# Editing a minibinder against a Halobacterial output domain-containing protein

The target was a Halobacterial output domain-containing protein from Actinomycetes.

Target sequence: MSTRLPDINEVRPVSAADDAVFAEIREVLERHGALQRFGVTLLHQHFDIADSEVLLETIDVENRILTSKPASRTDGRSSIETSWRLDAPNGARECETQCSTARGMDGDQYHQSTHYTVS

Starting binder sequence: RVDAFIDLFAGEAVSIDPYVNPRGNVVISLAFDDDRLMITILPPDRLHITYMRPDKADREYTAVQFYIDFDEDDDEELERALRVIRRVRAAR

Predicted starting complex, target first:
């Protein structure tokens, strides 16, 4: 049973209290030579998705529009998994999310990484 | 010029809320029902503009983002941002 993510309007913004965790994650990534391969995102959701679903992000590059919506986890499609949860013992829910915090969280806009199908 | 851009949306906004983010930049947040427009002022002459449209009923999230420089007599990126944002708002 997966834990429901906090709604974007309820999630606690990153603060100085998180600095030690970020430093440890950086150390692990650095030890594996992966600082330019993986980053960290703040987990959140804009709407509920089922355990059988992932977030599929698409970008209209010309208009700079990102759209995120659910897609079946088991569909065969030419997309790249770009985010994973680590809190499930038997598998990560694979989501592609881009989210900006509501004003009450910290006010910053943040970019979610997106993926294109790079042929 | 930021004032003119905000004025185009101010009559439709439920609330307008200026604040300073943790990096020290002024943010102007305009709420529209569920949608939100955020304008971050990045000194000396740049704006970061984001428009966010959540749709919980249809389980879809749409976001638009622009970085705009004000250093010249060039409003083209601002006008483009306006056109895209209005199109996203109208597509409901």
């Amino acid at each position: 049973m997966s834990t429901r993510l906090p709604d974007i309007n309820e999630v606690r913004p990153v603060s100085a209290a998180d600095d030690a965790v970020f430093a440890e994650i950086r150390e692990v990534l650095e030890r594996h030579g992966a600082l330019q391969r993986f980053g960290v995102t703040l987990l959140h959701q804009h709407f509920d998705i089922a355990d059988s679903e992932v977030l599929l992000e698409t970008i209209d590059v010309e208009n700079r529009i990102l759209t995120s919506k659910p897609a079946s986890r088991t569909d065969g499609r030419s997309s790249i998994e770009t985010s994973w949860r680590l809190d499930a013992p038997n598998g990560a829910r694979e989501c592609e999310t881009q989210c900006s915090t509501a004003r009450g969280m910290d006010g910053d806009q943040y970019h979610q990484s997106t993926h294109y199908t790079v042929s | 010029r930021v004032d003119a851009f905000i004025d185009l949306f101010a009559g439709e906004a439920v609330s307008i809320d200026p604040y300073v983010n943790p990096r020290g930049n002024v943010v102007i947040s305009l709420a529209f029902d569920d949608d939100r427009l955020m304008i971050t002022i990045l000194p000396p002459d740049r704006l970061h503009i984001t428009y966010m449209r959540p749709d919980k009923a249809d389980r879809e999230y749409t976001a638009v983002q622009f970085y705009i420089d004000f250093d010249e007599d060039d409003d083209e990126e601002l006008e483009r941002a306006l056109r895209v944002i209005r199109r996203v708002r109208a597509a409901r």

All structures and binding outcomes here were predicted by computer, and none was measured in an experiment.

## The binder's fifth strand and second helix

The first variant combined Y19Q, V64A and F66Y. On the binder's fifth strand, Val64 lay against target Ile65 and Phe66 against target Arg64, while Tyr19 had no regular partner. The prediction was essentially unchanged, and the starting sequence remained the working design. Both strand contacts survived, and Tyr66 added a hydrogen bond to the target's Asn63 backbone. Binder Val88 lost touch with target Ile65, however, perhaps cancelling the gain.

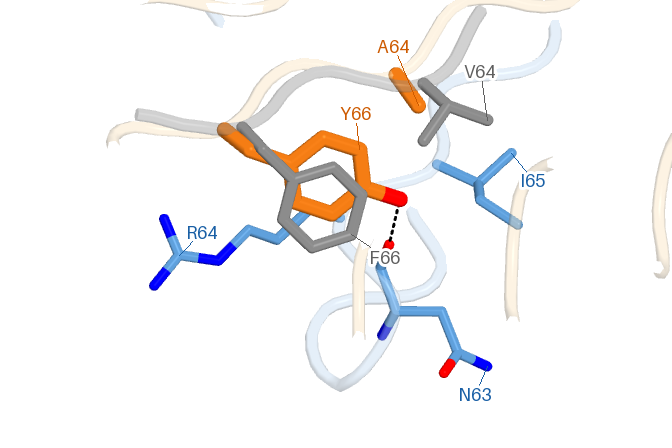
F66Y and V64A beside target Asn63, Arg64 and Ile65, with old side chains gray, new ones orange and target residues blue. Here and below, any dashes link polar atoms that lie close in one sampled model; the text follows the consensus of the predictions, so the two can differ.

Next came R59K with R80P. Binder Arg59 rested on target Phe47 and Pro70 and formed a salt bridge with target Glu53, while binder Arg80 hydrogen-bonded to the target's Glu62 backbone. The pair was computed to be highly unfavorable and was dropped. No reliable binding arrangement emerged. Lysine lacks arginine's flat, multiply hydrogen-bonding tip, and proline disrupts helices, so either edit could have been responsible.

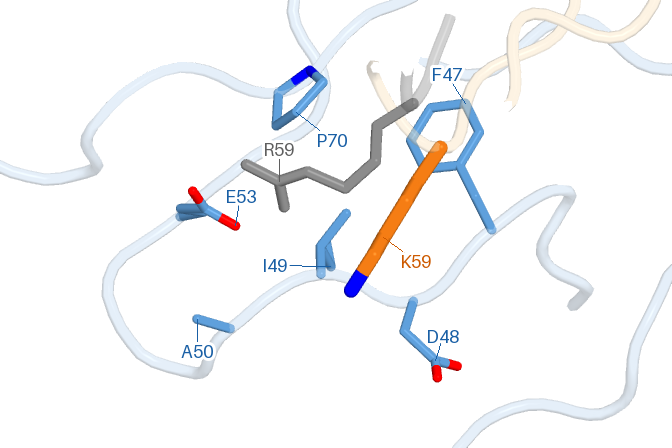
R59K, overlaid on the working design, near target Phe47, Glu53 and Pro70.

N21H, R59Y and Q65S again altered binder Arg59, along with Gln65, which grazed target Arg64, and Asn21, which had no lasting contact. This variant came out far behind in the prediction and was discarded. Its position on the target was uncertain, possibly because tyrosine could not supply the positive charge that paired with target Glu53.

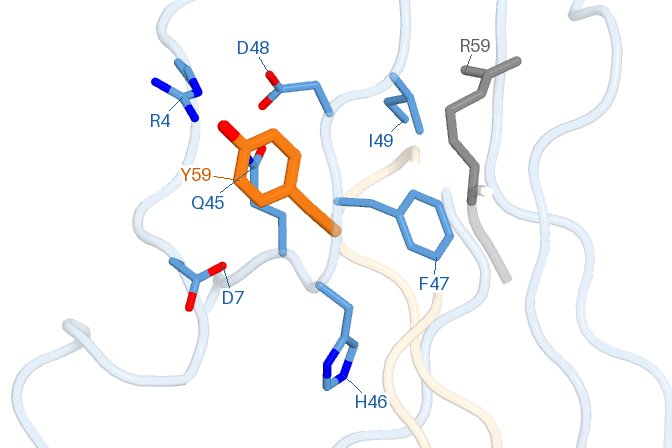
R59Y, overlaid on the working design, near target His46, Phe47 and Asp48.

Y67I and R87E replaced binder Tyr67, which only brushed target Arg64, and Arg87, which hydrogen-bonded to target Asn63 from the second helix. Together they were predicted to stabilize the complex, and both entered the working design. Neither new residue touched the target consistently. Instead, binder Gln65 gained a hydrogen bond involving the backbone with target Arg64, and binder Arg80 no longer sat close to that like charge. The benefit was probably indirect.

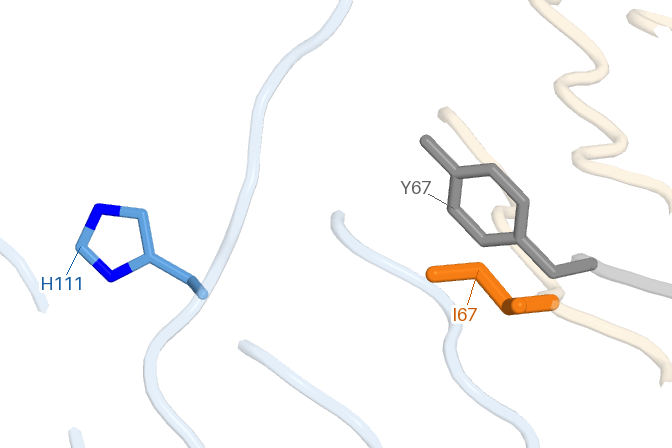
Y67I shown with target His111.

## Target Ile65 and the neighboring strand

R36H and V88F changed binder Arg36, which had no steady partner, and Val88, which touched target Ile65. The variant fell behind in the prediction and was not kept. Phe88 still reached the isoleucine, but binder Val64 and Val84 lost it, and Gln65 lost its new hydrogen bond. The large ring may have propped open a cluster that three valines had filled snugly.

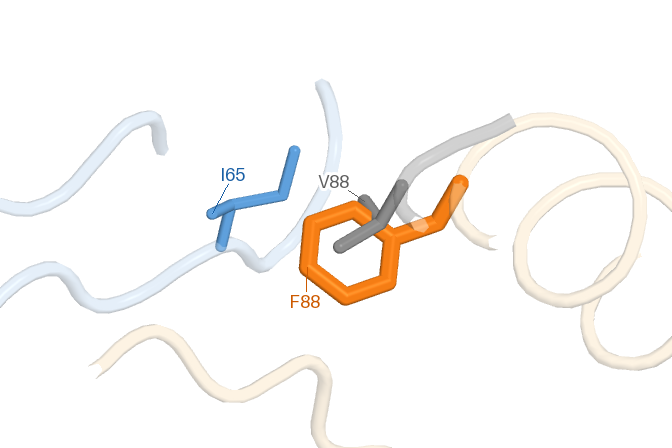
V88F next to target Ile65.

In the D55P and A63R variant, the old binder residues were Asp55, which skimmed target Phe47, and Ala63, whose backbone paired with that of target Leu66. The edits were predicted to destabilize the complex severely and were rejected. No dependable structure of the complex was obtained. Proline may have distorted the fourth strand, or arginine's charge may have suited the leucine's surroundings poorly.

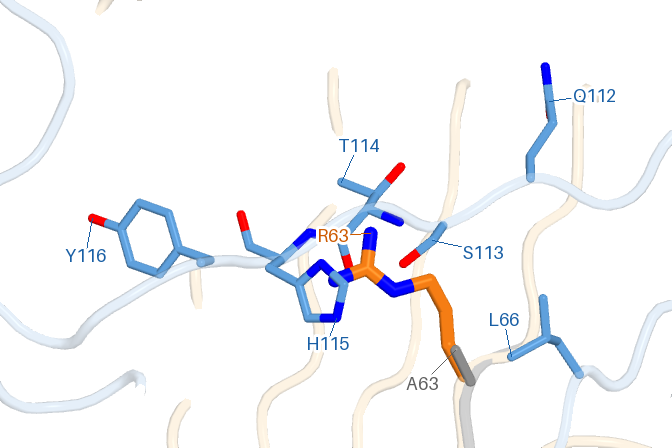
A63R, overlaid on the working design, near target Leu66, Thr114 and Tyr116.

D55K, V64M and V84A followed. Besides Asp55, they replaced binder Val64, on target Ile65, and Val84, on target Asn63 and Ile65. The combination was computed to be unfavorable, so the working design stood. Met64 held its contact and binder Glu60 gained one with target Lys69, but Lys55 and Ala84 had no steady partners. Alanine was probably too short to do the valine's job.

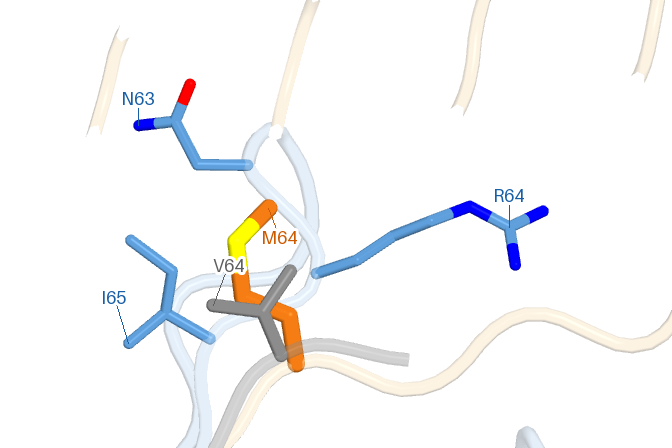
V64M beside target Asn63, Arg64 and Ile65.

E60K and F66R both lay in the fifth strand, where binder Glu60 touched target Thr67 and Phe66 covered target Arg64. The prediction put this variant far behind, and it was set aside. It found no well-defined place on the target. Repulsion is a plausible cause, since the edits added positive charges near target Lys69 and Arg64.

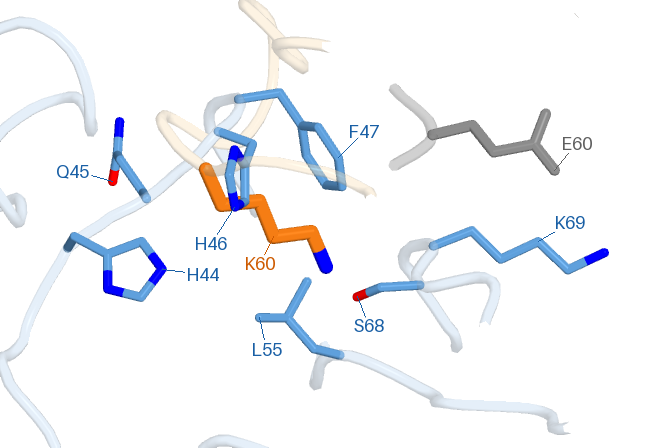
E60K, overlaid on the working design, near target Phe47, Ser68 and Lys69.

Another variant carried R36K, Y61F and V84F. Binder Tyr61 contacted target His46 and Ser68 and paired with the serine's backbone, Val84 touched target Asn63 and Ile65, and Arg36 had no partner. These edits were predicted to destabilize the complex and went no further. Phe61 preserved the tyrosine's contacts, whereas Phe84 kept only target Ile65. Binder Glu77 formed a salt bridge with target Arg64, but Phe66, Val88 and the Gln65 hydrogen bond all lost their hold. Crowding by an aromatic ring on the helix again seemed likely.

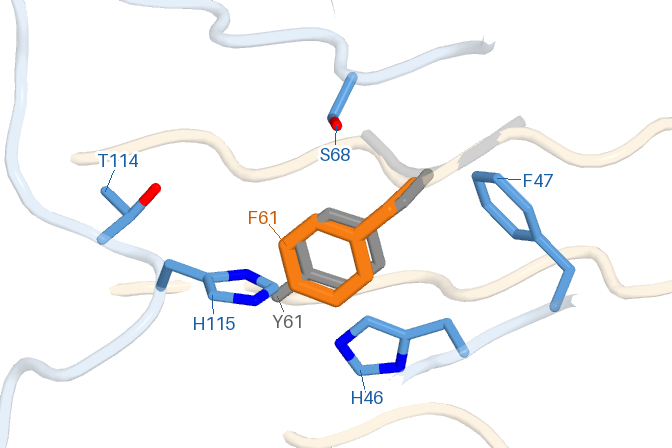
Y61F beside target His46, Phe47 and Ser68.

## Along the strand from target His46 and Phe47

R59K was then paired with Y61H. In the working design, binder Arg59 bonded to the target's Asp48 backbone as well as contacting Phe47, Pro70 and Glu53, and binder Tyr61 met target His46 and Ser68. The result was computed to be strongly unfavorable, and neither edit was retained. The binder could not be placed with confidence. A second large setback with Lys59 suggested that positive charge alone was insufficient, though the more polar His61 may have contributed.

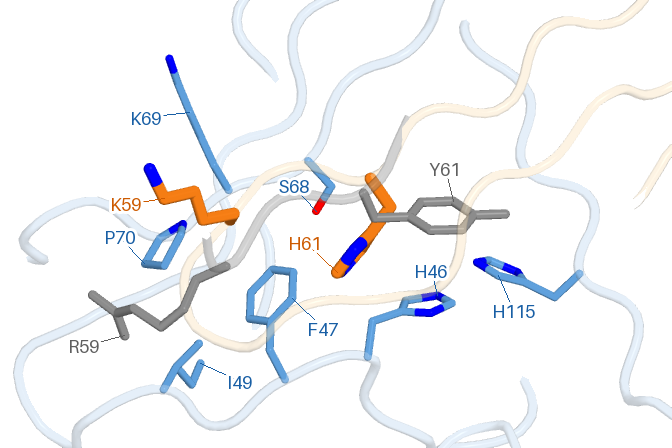
Y61H and R59K, overlaid on the working design, near target His46, Phe47, Ser68 and Pro70.

M52T and A63W replaced binder Met52, which made no regular contact, and Ala63, the backbone partner of target Leu66. The variant came out level in the prediction, leaving the working design as it was. Trp63 kept the backbone bond and added contacts with target Leu66 and Thr114. Bulk alone therefore seemed an unlikely explanation for the earlier A63R result, although the extra contacts brought no net gain.

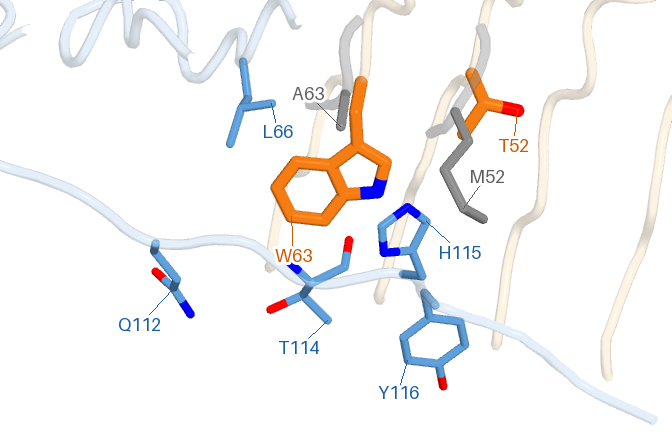
A63W and M52T with target Leu66, Thr114 and Tyr116.

R36H, R59I and R80I removed three binder arginines. Arg36 had no partner, Arg59 held its network around target Phe47 and Glu53, and Arg80 lightly touched target Glu62 and Asn63. A large destabilization was predicted, and the edits were abandoned. The modelled binder had no settled position, plausibly because isoleucine could form neither the salt bridge nor the hydrogen bond of Arg59.

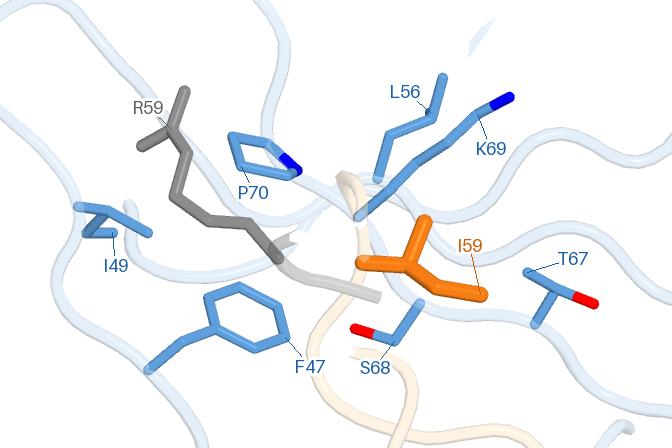
R59I, overlaid on the working design, near target Phe47, Ile49 and Pro70.

K56N, E60L and Q65N came together. Binder Lys56, in a loop, formed a salt bridge with target Asp7 and bonded to the target's His46 backbone. Binder Glu60 touched target Thr67, and Gln65 paired with target Arg64. This set also finished far behind in the prediction and was dropped. With no trustworthy arrangement to inspect, the cause was uncertain, but a short, neutral asparagine could not have kept the lysine's salt bridge.

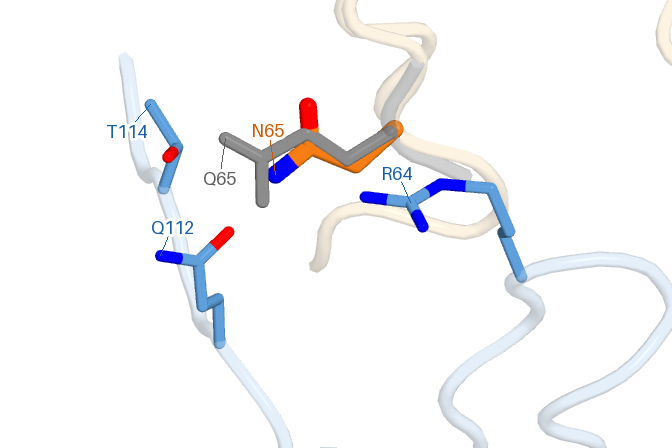
Q65N, overlaid on the working design, near target Arg64, Gln112 and Thr114.

Y19T, Y61L and Q65F changed the unpartnered binder Tyr19, Tyr61 at target His46 and Ser68, and Gln65 at target Arg64. They were computed to be about neutral and were not adopted. Both strand positions kept their backbone pairing. Leu61 still touched target His46, Phe65 reached target Tyr110, and binder Glu60 met target Lys69. Against that, binder Val64 lost target Ile65 and Arg80 approached target Arg64 again, so gains and losses may have balanced.

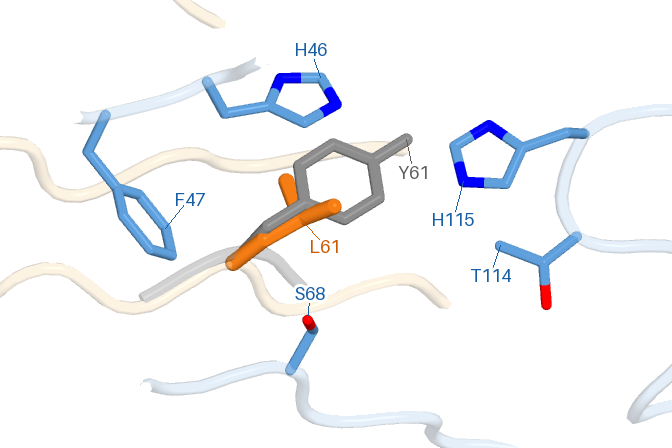
Y61L beside target His46, Phe47 and Ser68.

D17Y, A63S and Q65R involved binder Asp17, which had no steady contact, and Ala63 and Gln65, paired with target Leu66 and Arg64. The prediction hardly moved, and the working design was retained. Arg65 added a hydrogen bond to target Thr114, while binder Arg80 sat near the like charge of target Arg64. Both backbone pairings persisted, which probably explained the tolerance, since such bonds do not require a particular side chain.

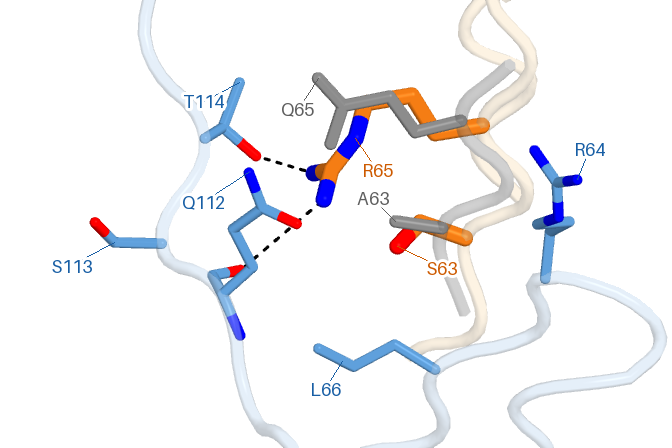
Q65R and A63S with target Arg64, Leu66 and Thr114.

## The flanks of the paired strands

H48D and P54V, in the binder's fourth strand, were combined with E87R, which restored the original arginine. None of the three outgoing residues touched the target steadily. The variant came out ahead in the prediction and became the working design. Val54 nestled against target His46, and binder Tyr61 gained a contact with target Leu66. Arg87 only grazed target Asn63, and Asp48 had no partner. Valine suits strands better than proline and supplied new packing, making it a likely contributor, though it was not tested alone.

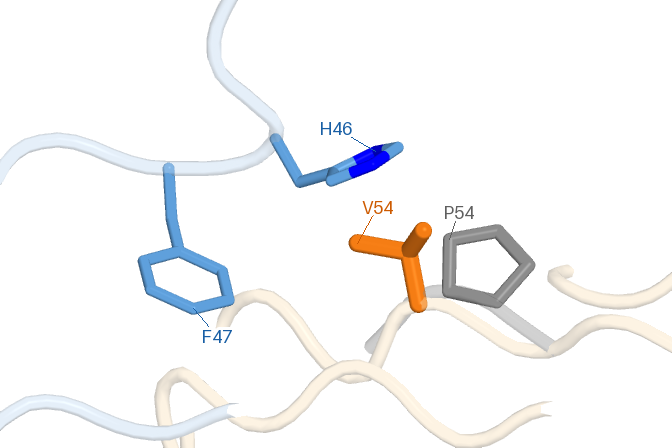
P54V beside target His46 and Phe47.

P22R, A63V and Q65N replaced binder Pro22, a loop residue without steady contacts, and again the backbone partners of target Leu66 and Arg64. No clear difference was computed, and the edits were left out. Val63 and Asn65 maintained their predecessors' bonds, although binder Tyr61 lost target Leu66. Because Q65N was tolerated here, its earlier setback more likely arose from K56N or E60L.

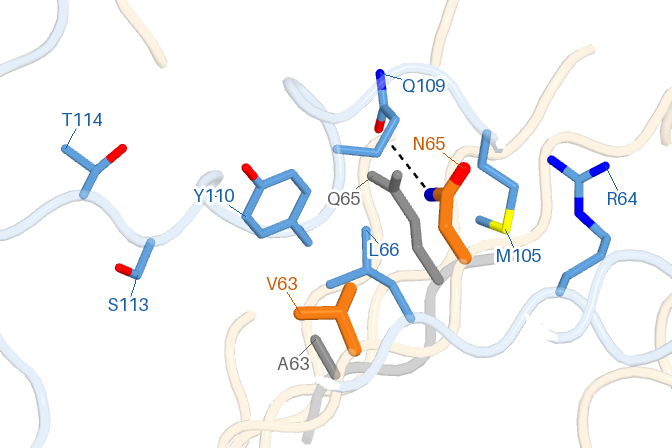
Q65N and A63V with target Arg64, Leu66 and Thr114.

R1G, E60V and R80K were applied together. Binder Arg1 had no partner, Glu60 touched target Thr67 and now formed a salt bridge with target Lys69, and Arg80 bonded to the target's Glu62 backbone. The edits were computed to be favorable and joined the working design. Val60 lay against target Lys69, while Lys80 kept the backbone bond and added a salt bridge to target Glu62. That charge pair and valine's preference for strands may both have helped. The acid at binder position 60 appeared dispensable, making K56N the stronger suspect in the variant containing E60L.

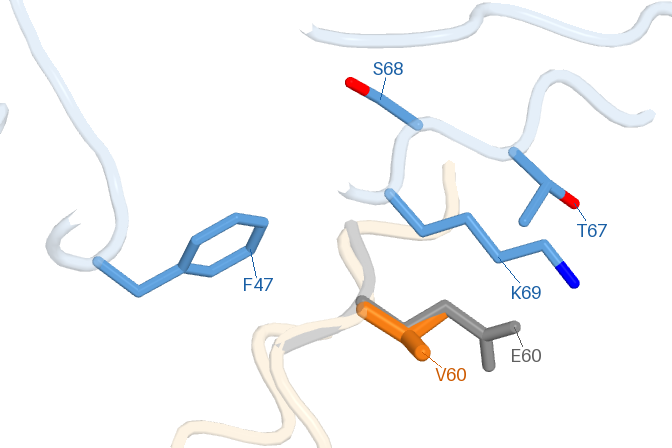
E60V beside target Thr67, Ser68 and Lys69.

## The complete interface

The best design carried R1G, H48D, P54V, E60V, Y67I and R80K. It came out far ahead of the starting binder in the prediction, with a confidently modelled interface.

Final binder sequence: GVDAFIDLFAGEAVSIDPYVNPRGNVVISLAFDDDRLMITILPPDRLDITYMRVDKADRVYTAVQFIIDFDEDDDEELEKALRVIRRVRAAR

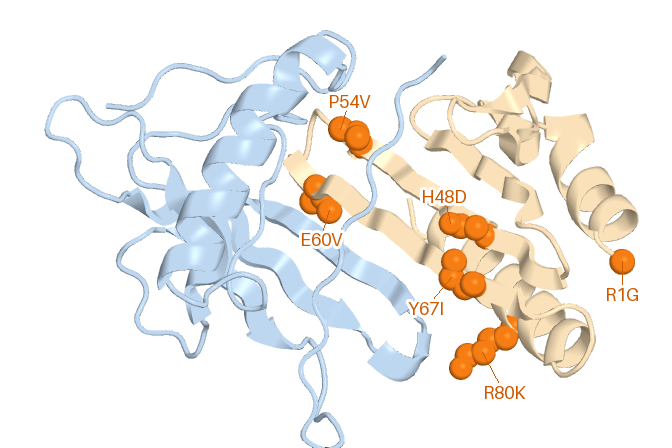
The final complex, with the target pale blue, the binder pale orange and side chains that differ from the start as orange spheres.

The predictions favored a binder strand paired through positions 61, 63 and 65 with the backbones of target Ser68, Leu66 and Arg64. Positions 63 and 65 accepted varied side chains, and position 61 appeared to need a ring or a sizeable nonpolar group against target His46.

At one end, they favored binder Arg59 at target Phe47, Glu53 and Pro70, and Lys56 at target Asp7. Every variant replacing either fell far behind, though always with other edits present. Nearby, the best design placed Val54 on target His46 and Val60 on target Lys69. At the other end, it surrounded target Ile65 with valines at 64, 84 and 88, covered target Arg64 with Phe66, and paired Lys80 with target Glu62.

The predictions argued against phenylalanine at binder position 84 or 88, alanine at 84, new prolines in the contacting strands or helix, and added positive charge at 60 and 66. Since edits always came in groups, each of these preferences remains an inference.